The target is a bulb-type lectin domain-containing protein from a marine metagenome.

Target sequence: MANSIINSQGRSVLHIDSDDGAITLAELKATNEATVVSADIVEMFWQTATSIAIDRGGTEVHTFTGTGHWNLTAAGTVLSGTNTADIGINVSGDSYAIIVVHKQYTGG

Starting nanobody (VHH), numbered sequentially along the chain: EVQLVESGGGVVQPGGSLRLSCVASRITVSEYGMAWYRQTPGNQRDWLATIYRKGGLNYADSVKGRFTVSRDNAKNTVYLQMNSLRPEDTALYYCRDIINNYWGQGTLVTVSS

Predicted structure:
């Protein structure tokens, strides 16, 4: 099973299904969207038998275990301040997540 | 008793090459994302490269095009091939099992004329 990305204007949703890898800002661009220059992780739902470690350009942001939900927008924040780097997804077993991303653009 | 043991460090002239090895015991390197970092005195460890469980690669801008990460599953070993070395690459180099947060003890690379 493979991870997938659903891109829309201003927002992307990452579906993690037991696959690891880096997701670039270019991969977050929807059809007819301006160039994405940064992206903030604003919400995450997860269920993992092991763990899901998120990094930005190799810099560790957070490791999620068990089953849970964080709505960072409701808390007035985002996950990580390093929002111009690739989103690194690190898993070691059955791991499922929905990650909501808000995007920023060149020129507005 | 997971151990990651780096080797292959040494002294090399600018423009030279080295290959670092990270041999793992009690974990299987192909089951985890593995990464290389380096550290100079008084500074935090800098990420350099990741080889993901499924084989994907990612590199820091400072080493992209010069360094290559790879692994040999039969030897349970991760490599860092370092080419076109510069004096600023002088550091202690560590490998890391990302998910389990295990670190090696490091191997020293010195690039000097």
């Amino acid at each position: 099973m493979a991870n997938s990305i659903i891109n829309s204007q201003g927002r992307s949703v990452l579906h993690i299904d037991s696959d690891d890898g880096a997701i670039t800002l270019a991969e977050l661009k929807a059809t007819n969207e301006a160039t994405v220059v940064s992206a903030d992780i604003v919400e995450m739902f997860w269920q993992t038998a092991t763990s899901i470690a998120i990094d930005r350009g190799g810099t560790e942001v957070h490791t999620f275990t068990g089953t849970g939900h964080w709505n960072l927008t409701a808390a007035g924040t985002v996950l990580s301040g390093t929002n111009t780097a690739d989103i690194g997804i690190n898993v070691s077993g059955d791991s499922y997540a929905i990650i909501v991303v808000h995007k920023q653009y060149t020129g507005g | 008793e997971v151990q990651l043991v780096e080797s292959g460090g040494g002294v090399v002239q600018p423009g030279g090459s080295l290959r670092l090895s990270c041999v793992a015991s009690r974990i299987t390197v192909s089951e985890y994302g593995m990464a290389w970092y380096r550290q100079t005195p008084g500074n935090q460890r800098d990420w350099l490269a990741t080889i993901y469980r499924k084989g994907g690669l990612n590199y820091a801008d400072s080493v992209k095009g010069r360094f290559t990460v790879s692994r040999d599953n039969a030897k349970n070993t991760v490599y860092l091939q370092m080419n076109s070395l510069r004096p600023e690459d002088t550091a202690l180099y560590y490998c890391r099992d990302i998910i389990n947060n295990y670190w090696g003890q490091g191997t020293l690379v010195t690039v000097s004329s």

All structures and binding outcomes described here are in silico predictions, and none has been measured.

Taken alone, the R53Y variant is predicted to bind the target less tightly than the parent sequence, which at this stage is the starting nanobody. Arg53, in the binder's CDR2, hydrogen bonds to the backbone of target Ser18 and uses its own backbone to bond with target Asp20. Tyrosine keeps both interactions and adds packing against target Asp20 and Val91, so the contacts do not explain the decline. One possibility is that a positive charge is useful near the target's acidic Asp19 and Asp20. Arg53 is retained.

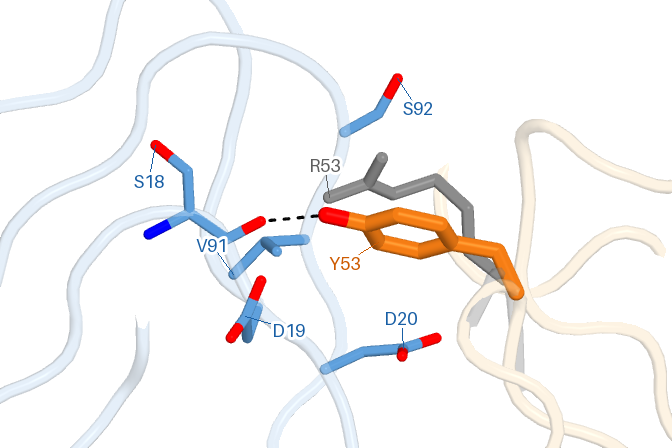
R53Y beside target Ser18, Asp19, Asp20, Val91 and Ser92, with the old side chain in gray, the new one in orange and target residues in blue. The close-ups each come from a single predicted structure, whose polar contacts are dashed; the discussion ignores those that don't recur across predictions.

The next design places N58H on the binder, and predicted binding rises relative to the parent sequence. Asn58 of CDR2 rests against target Ala22. Histidine preserves that contact and also reaches target Asp86, packing against it and forming a hydrogen bond. The imidazole ring is larger than the asparagine amide and can donate a hydrogen bond to a carboxylate, which plausibly accounts for the gain. N58H becomes part of the parent sequence.

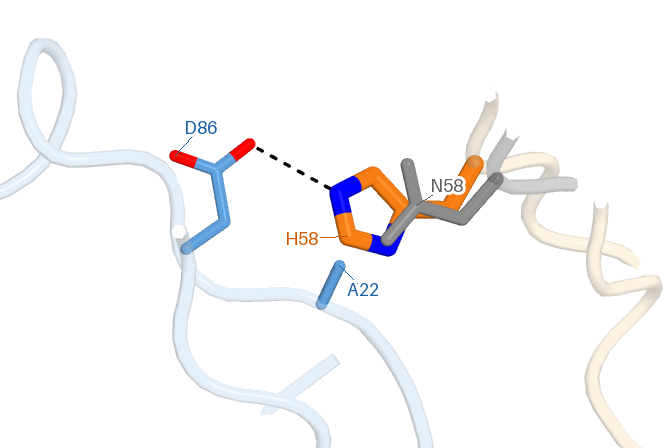
N58H with target Ala22 and Asp86.

In the presence of R53I, modelled binding to the target appears diminished. In the His58 parent, binder Arg53 hydrogen bonds to the backbones of both Ser18 and Val91 of the target, linking two loops. Isoleucine keeps the main-chain bond to target Asp20 and still lies against that residue, but its hydrocarbon side chain forms neither of the other bonds. Tyrosine and isoleucine both lack the charge and reach of arginine, which suggests that these properties matter here. The substitution is not kept.

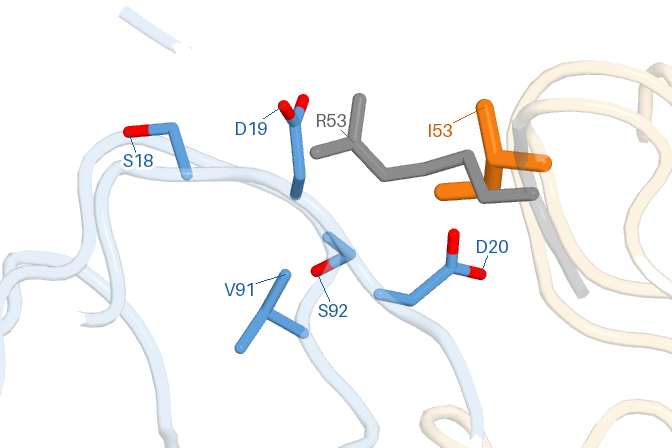
R53I with target Ser18, Asp19, Asp20, Val91 and Ser92.

As for Y52N, the binder is predicted to end up binding far worse. Tyr52 of CDR2 lies across target Asp20, Gly21 and Ala22, where a loop runs into a strand. Glycine and alanine offer little side-chain bulk, leaving a surface well suited to a flat ring. Asparagine is polar but much shorter, and probably cannot cover the same area. The variant cannot be placed reliably on the target, so its contacts are unknown, and Tyr52 stays.

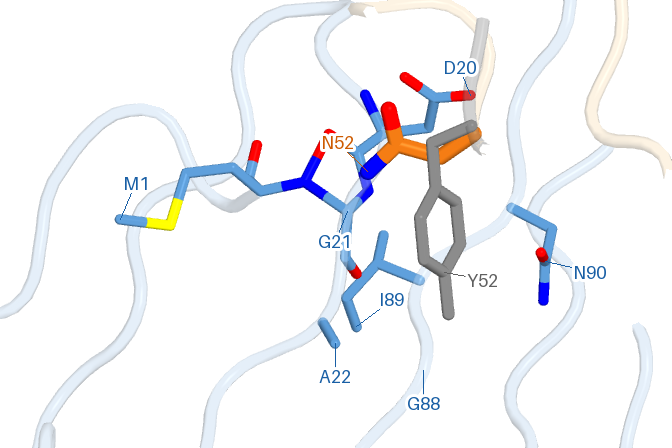
Y52N overlaid on the parent pose, with target Asp20, Gly21, Ala22 and Gly88 to Asn90 among the residues shown.

One would expect the I99T variant, compared with the parent sequence, to bind the target much more weakly. Ile99, in the binder's CDR3, packs against target Asn90, Val91 and Ser92. Threonine is similarly branched but smaller and more polar, and it only grazes target Ser51, Asn90 and Ser92. Binder Arg53 picks up packing against target Val91, which evidently does not compensate. The likely cause is a side chain too short to sit closely against this stretch of the target. The parent is unchanged.

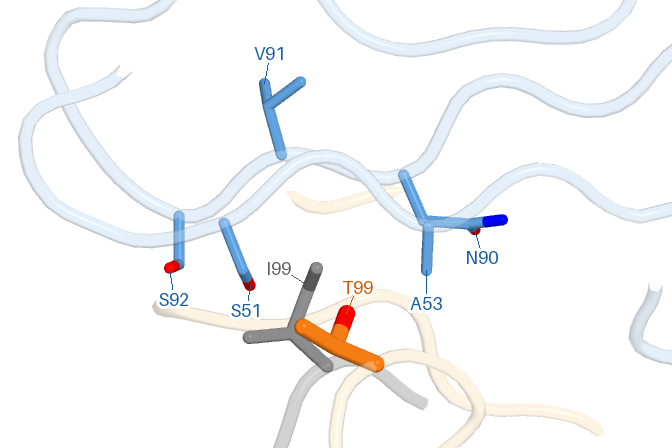
I99T with target Ser51, Ala53, Asn90, Val91 and Ser92.

When the Y52F variant is set against the parent sequence, the variant is predicted to bind far more weakly. Phenylalanine retains the ring that binder Tyr52 lays on target Asp20, Gly21 and Ala22 and lacks only the hydroxyl, yet no dependable model of the complex emerges. A ring alone therefore seems insufficient. The parent's contacts include no hydrogen bond from that hydroxyl, so they leave the size of the loss unexplained. Tyrosine is retained.

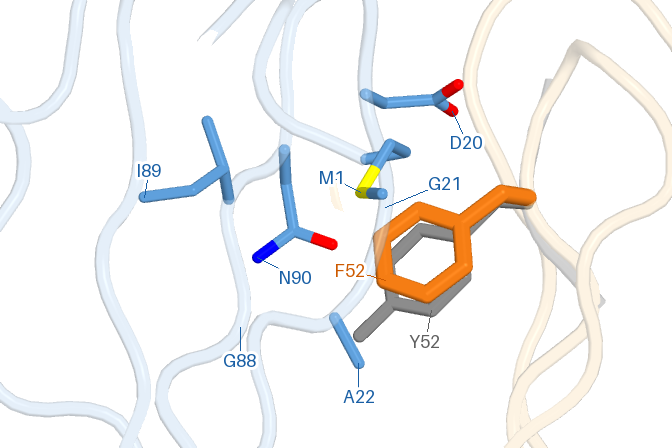
Y52F superimposed on the parent pose, near target Asp20, Gly21, Ala22, Gly88, Ile89 and Asn90.

On its own, the K54Y variant may well bind much less tightly than the parent sequence, according to the prediction. Lys54 of CDR2 packs against target Asp19, forms a salt bridge with it and hydrogen bonds through its backbone to target Asp20. Tyrosine keeps only the packing. The neighboring binder residue, Arg53, also loses its bonds to the backbones of target Ser18 and Val91. Replacing the charged lysine thus appears to loosen the wider hold of CDR2 on the acidic loop, and the design is set aside.

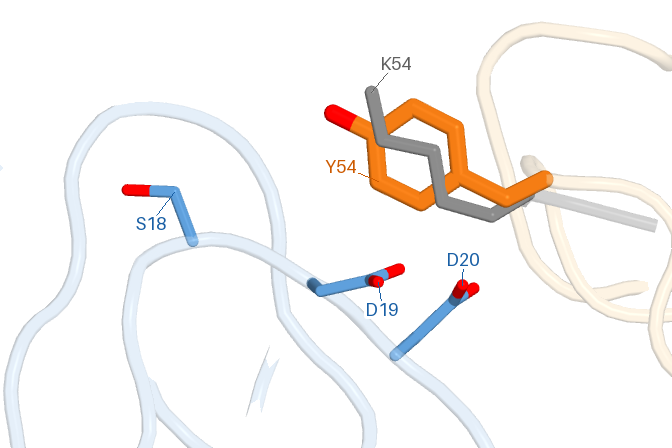
K54Y with target Ser18, Asp19 and Asp20.

With Y52G on the binder, computed binding is sharply down from the parent sequence. Glycine removes the entire side chain that covers target Asp20, Gly21 and Ala22, and no credible binding arrangement is found. Loss of that packing is a reasonable explanation, and the extra backbone freedom of glycine could also unsettle the adjacent binder residues Arg53 and Lys54. The substitution is not carried forward.

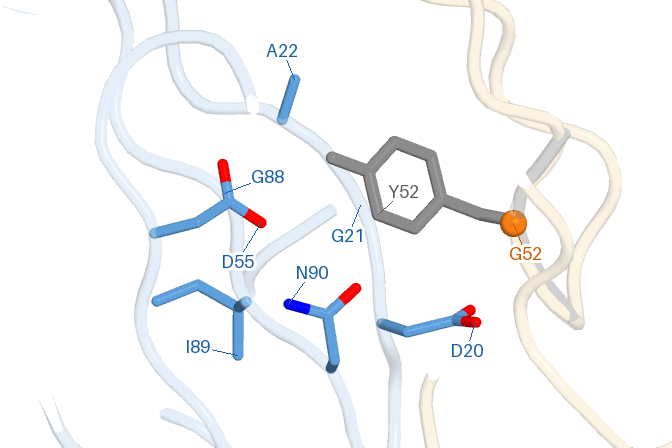
Y52G placed on the parent pose, with target Asp20, Gly21, Ala22, Asp55 and Gly88 to Asn90.

When G33L is present, predicted binding appears greatly diminished. Gly33, in the binder's CDR1, makes only slight contact with target Asp20. Leucine introduces a bulky nonpolar group close to that carboxylate, and the variant's position on the target becomes uncertain. Glycine may be valuable here because it takes up so little room, although a clash can only be inferred. The parent keeps Gly33.

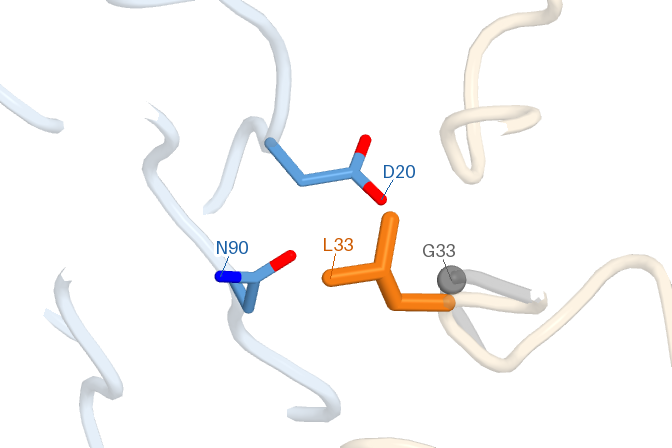
G33L overlaid on the parent pose, with target Asp20 and Asn90.

In the case of I98R, the binder ends up binding worse in the model. Ile98 of CDR3 packs against target Asn90. Arginine maintains this contact and adds a salt bridge with target Asp55 and a hydrogen bond to the backbone of target Gly58, so the contacts alone would suggest a gain. The cost of stripping water from a charged group, or repulsion from binder Arg96, might outweigh the new bonds. The substitution is dropped.

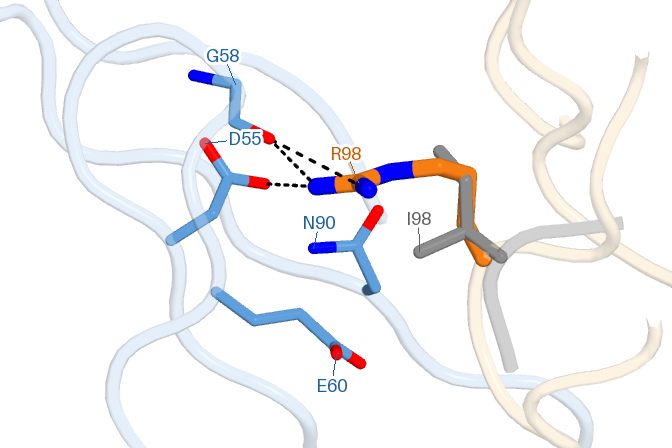
I98R with target Asp55, Gly58, Glu60 and Asn90.

The E31A variant would be expected to bind the target about as tightly as the parent sequence. Glu31 of CDR1 only brushes target Ser92, and alanine does the same. Removing both the negative charge and most of the side chain has little apparent effect, consistent with a position at the rim of the interface. With no clear gain, Glu31 remains.

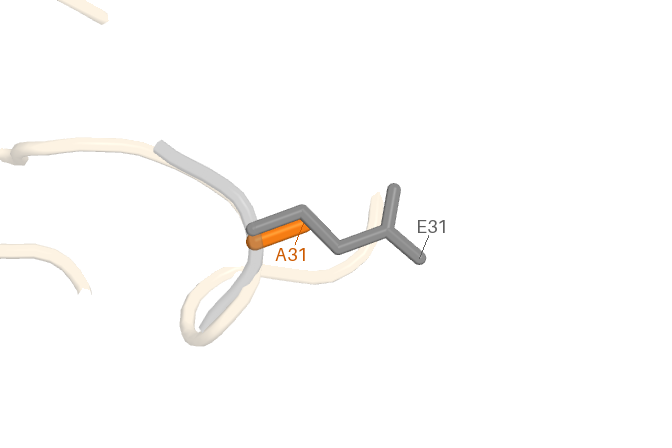
E31A, with no target residue near enough to be drawn.

Comparing the I99F variant with the parent sequence, the variant has much weaker predicted binding. Whereas binder Ile99 lies against target Asn90, Val91 and Ser92, phenylalanine packs on Ser51 and Ser92 and gives up the other two. The rigid ring seems unable to follow the same surface. Threonine also loses close packing on target Asn90 and Val91, suggesting that fit matters more here than hydrophobicity alone. Ile99 is kept.

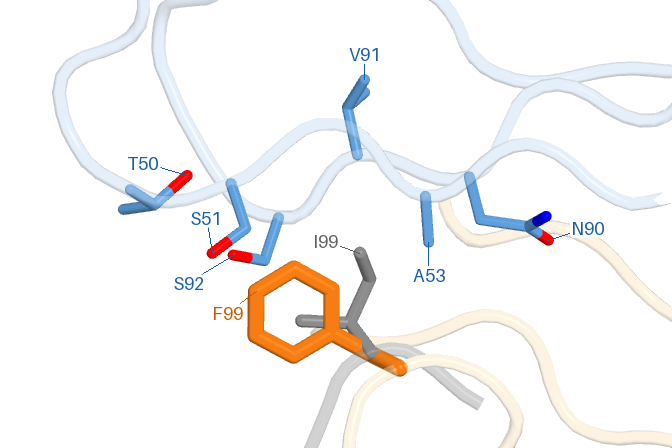
I99F with target Thr50, Ser51, Ala53, Asn90, Val91 and Ser92.

Considered alone, the I98L variant may well bind as tightly as the parent sequence, the two predictions being similar. Leucine packs against target Asn90 just as isoleucine does, and Tyr37 of the binder framework gains a contact with target Gly58. The two side chains have the same size and nonpolar character, and moving the branch point seems to matter little. The parent is left as it is.

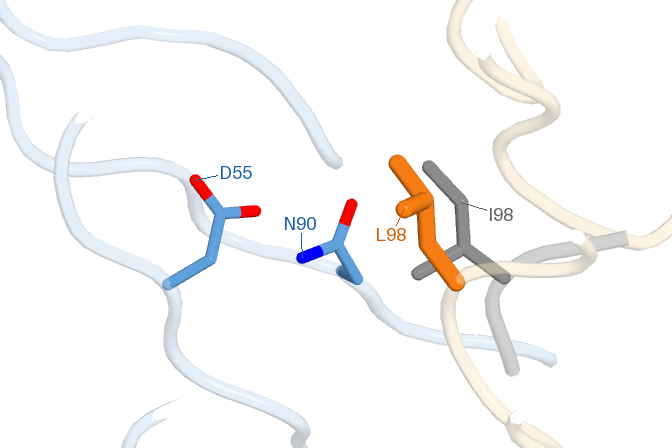
I98L with target Asp55 and Asn90.

Introducing I99Q into the binder leaves modelled binding essentially flat against the parent sequence. Glutamine gives up the packing of isoleucine on target Asn90 but keeps that on Val91 and Ser92. It also hydrogen bonds to target Ser51 and Ser92, engaging the backbone as well as the side chain of each. These bonds plausibly offset the lost nonpolar contact. Unlike threonine and phenylalanine, glutamine stays against target Val91, which may help explain why it is tolerated. It offers no advantage and is not adopted.

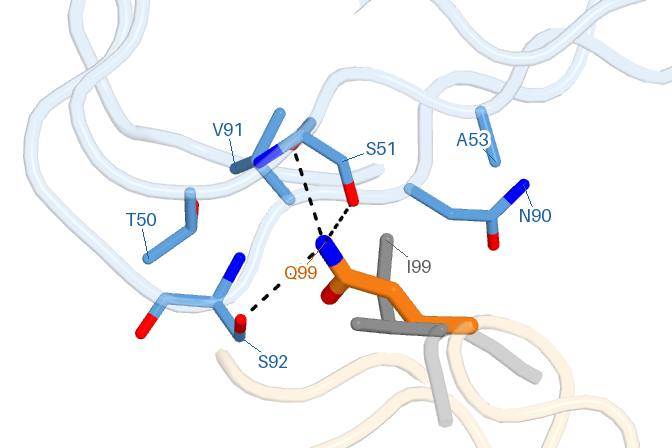
I99Q with target Thr50, Ser51, Ala53, Asn90, Val91 and Ser92.

In the presence of G33K, computed binding appears severely reduced. Binder Gly33 sits just within reach of target Asp20, with which a lysine could in principle pair, but the variant yields no trustworthy docked structure. Since a charged side chain fares as poorly as nonpolar leucine, the simplest inference is that the position lacks space or needs the backbone flexibility of glycine. Gly33 is again retained.

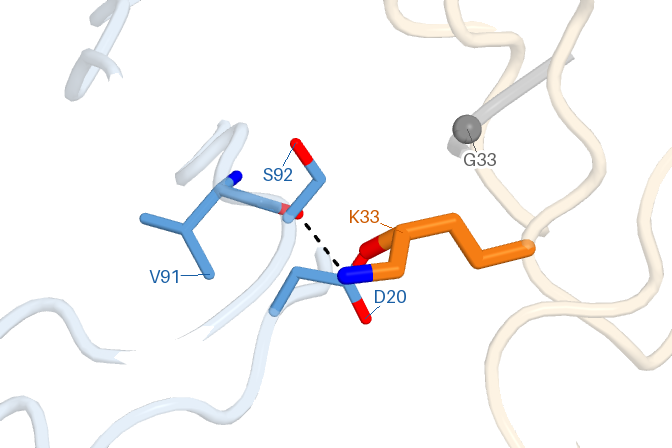
G33K with target Asp20, Val91 and Ser92.

As for Y52A, the binder is expected to end up binding much worse. The methyl group of alanine is probably too small to stand in for binder Tyr52 over target Asp20, Gly21 and Ala22, and the binding geometry cannot be established with confidence. Alanine restricts the backbone more than glycine does, so flexibility alone is unlikely to explain the Y52G result. The parent is unchanged.

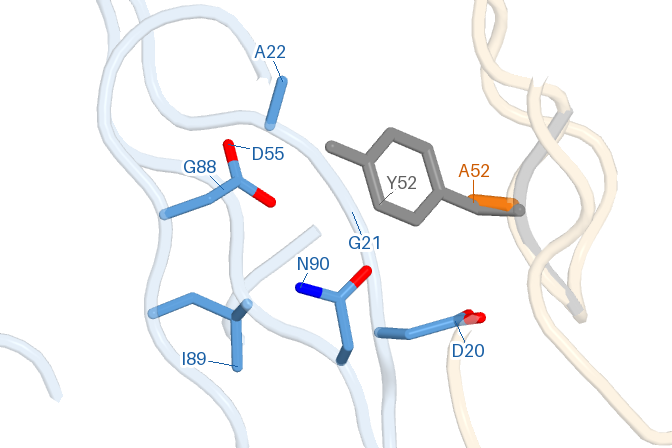
Y52A superimposed on the parent pose, with target Asp20, Gly21, Ala22, Asp55 and Gly88 to Asn90.

One would expect the I98M variant, relative to the parent sequence, to bind the target more tightly. Binder Ile98 packs on target Asn90 alone, whereas methionine makes light contact with target Ala53, Asp55, Gly58 and Asn90. Such faint contacts do not clearly explain the improvement. A flexible, unbranched side chain may settle into this space more easily than isoleucine or leucine, without bringing the charge of arginine. I98M joins N58H in the parent sequence.

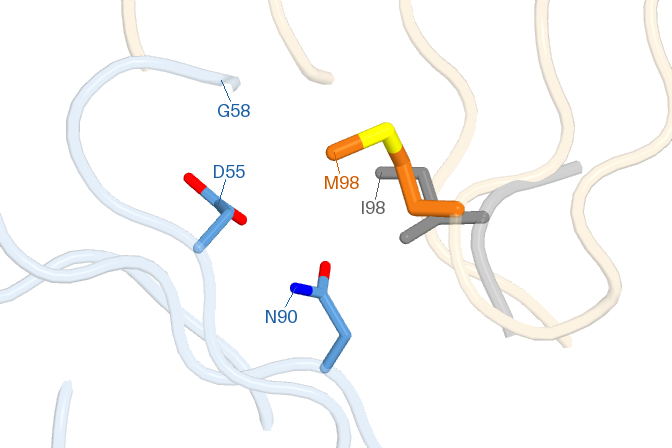
I98M with target Asp55, Gly58 and Asn90.

Between the Y52L variant and the updated parent sequence, the variant is predicted to be by far the weaker binder. Leucine offers nonpolar bulk but has neither the flat ring nor the hydroxyl of binder Tyr52, which lies on target Asp20, Gly21 and Ala22. No reliable placement on the target is obtained. Together with asparagine, phenylalanine, glycine and alanine, this result suggests that the site needs the complete tyrosine side chain, and Tyr52 is kept.

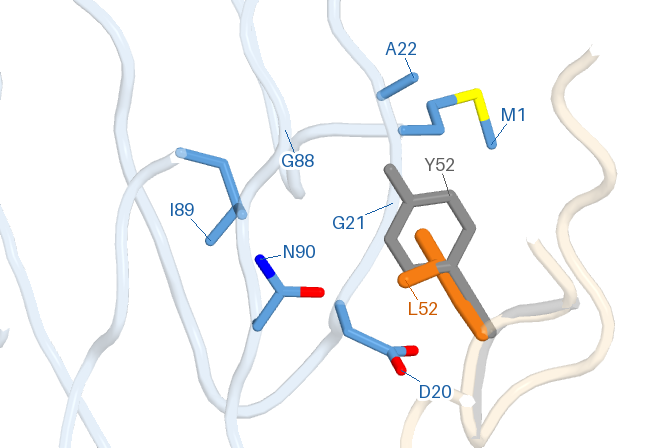
Y52L overlaid on the parent pose, near target Asp20, Gly21, Ala22, Gly88, Ile89 and Asn90.

The best design overall is N58H+I98M. It is predicted to bind far better than the starting nanobody, although its modelled interface carries only moderate confidence.

Final sequence: EVQLVESGGGVVQPGGSLRLSCVASRITVSEYGMAWYRQTPGNQRDWLATIYRKGGLHYADSVKGRFTVSRDNAKNTVYLQMNSLRPEDTALYYCRDMINNYWGQGTLVTVSS

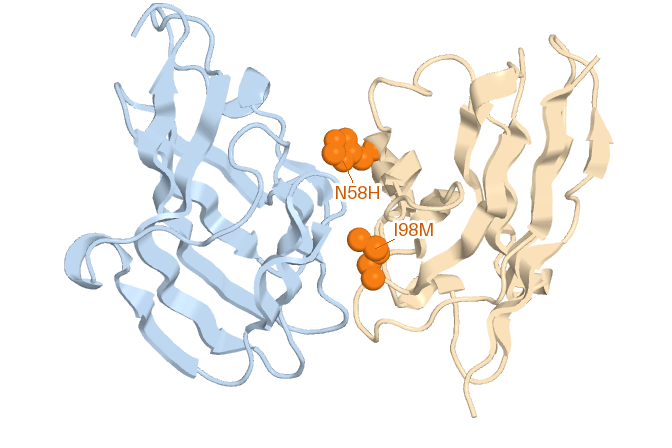
The final complex, with the target in pale blue, the binder in pale orange and the side chains that differ from the start as orange spheres.

For this target, the predictions favor a binder whose CDR2 holds the segment from Ser18 to Ala22. That means tyrosine at binder position 52 to cover target Asp20 to Ala22, arginine at 53 to bond with the backbones of target Ser18 and Val91, and lysine at 54 to pair with target Asp19. Histidine at 58 extends this surface to target Asp86. In CDR3, they favor flexible, uncharged methionine at 98 and a side chain at 99 that stays against target Val91, either isoleucine or the hydrogen-bonding glutamine.

The final model has further contacts that no substitution tests. Binder Tyr32 lies against target Ser92, framework Tyr37 and Trp47 engage the target's Gly57–Gly58 loop, and binder Arg96 and Asn101 meet target Glu60 through a salt bridge and a hydrogen bond, respectively.

The predictions disfavor replacing binder Tyr52, even with phenylalanine, removing the positive charge at 53 or 54, adding bulk at Gly33, and placing arginine at 98 or threonine or phenylalanine at 99. Position 31 appears to tolerate alanine. Additional contacts are not enough to improve predicted binding, as R53Y and I98R illustrate.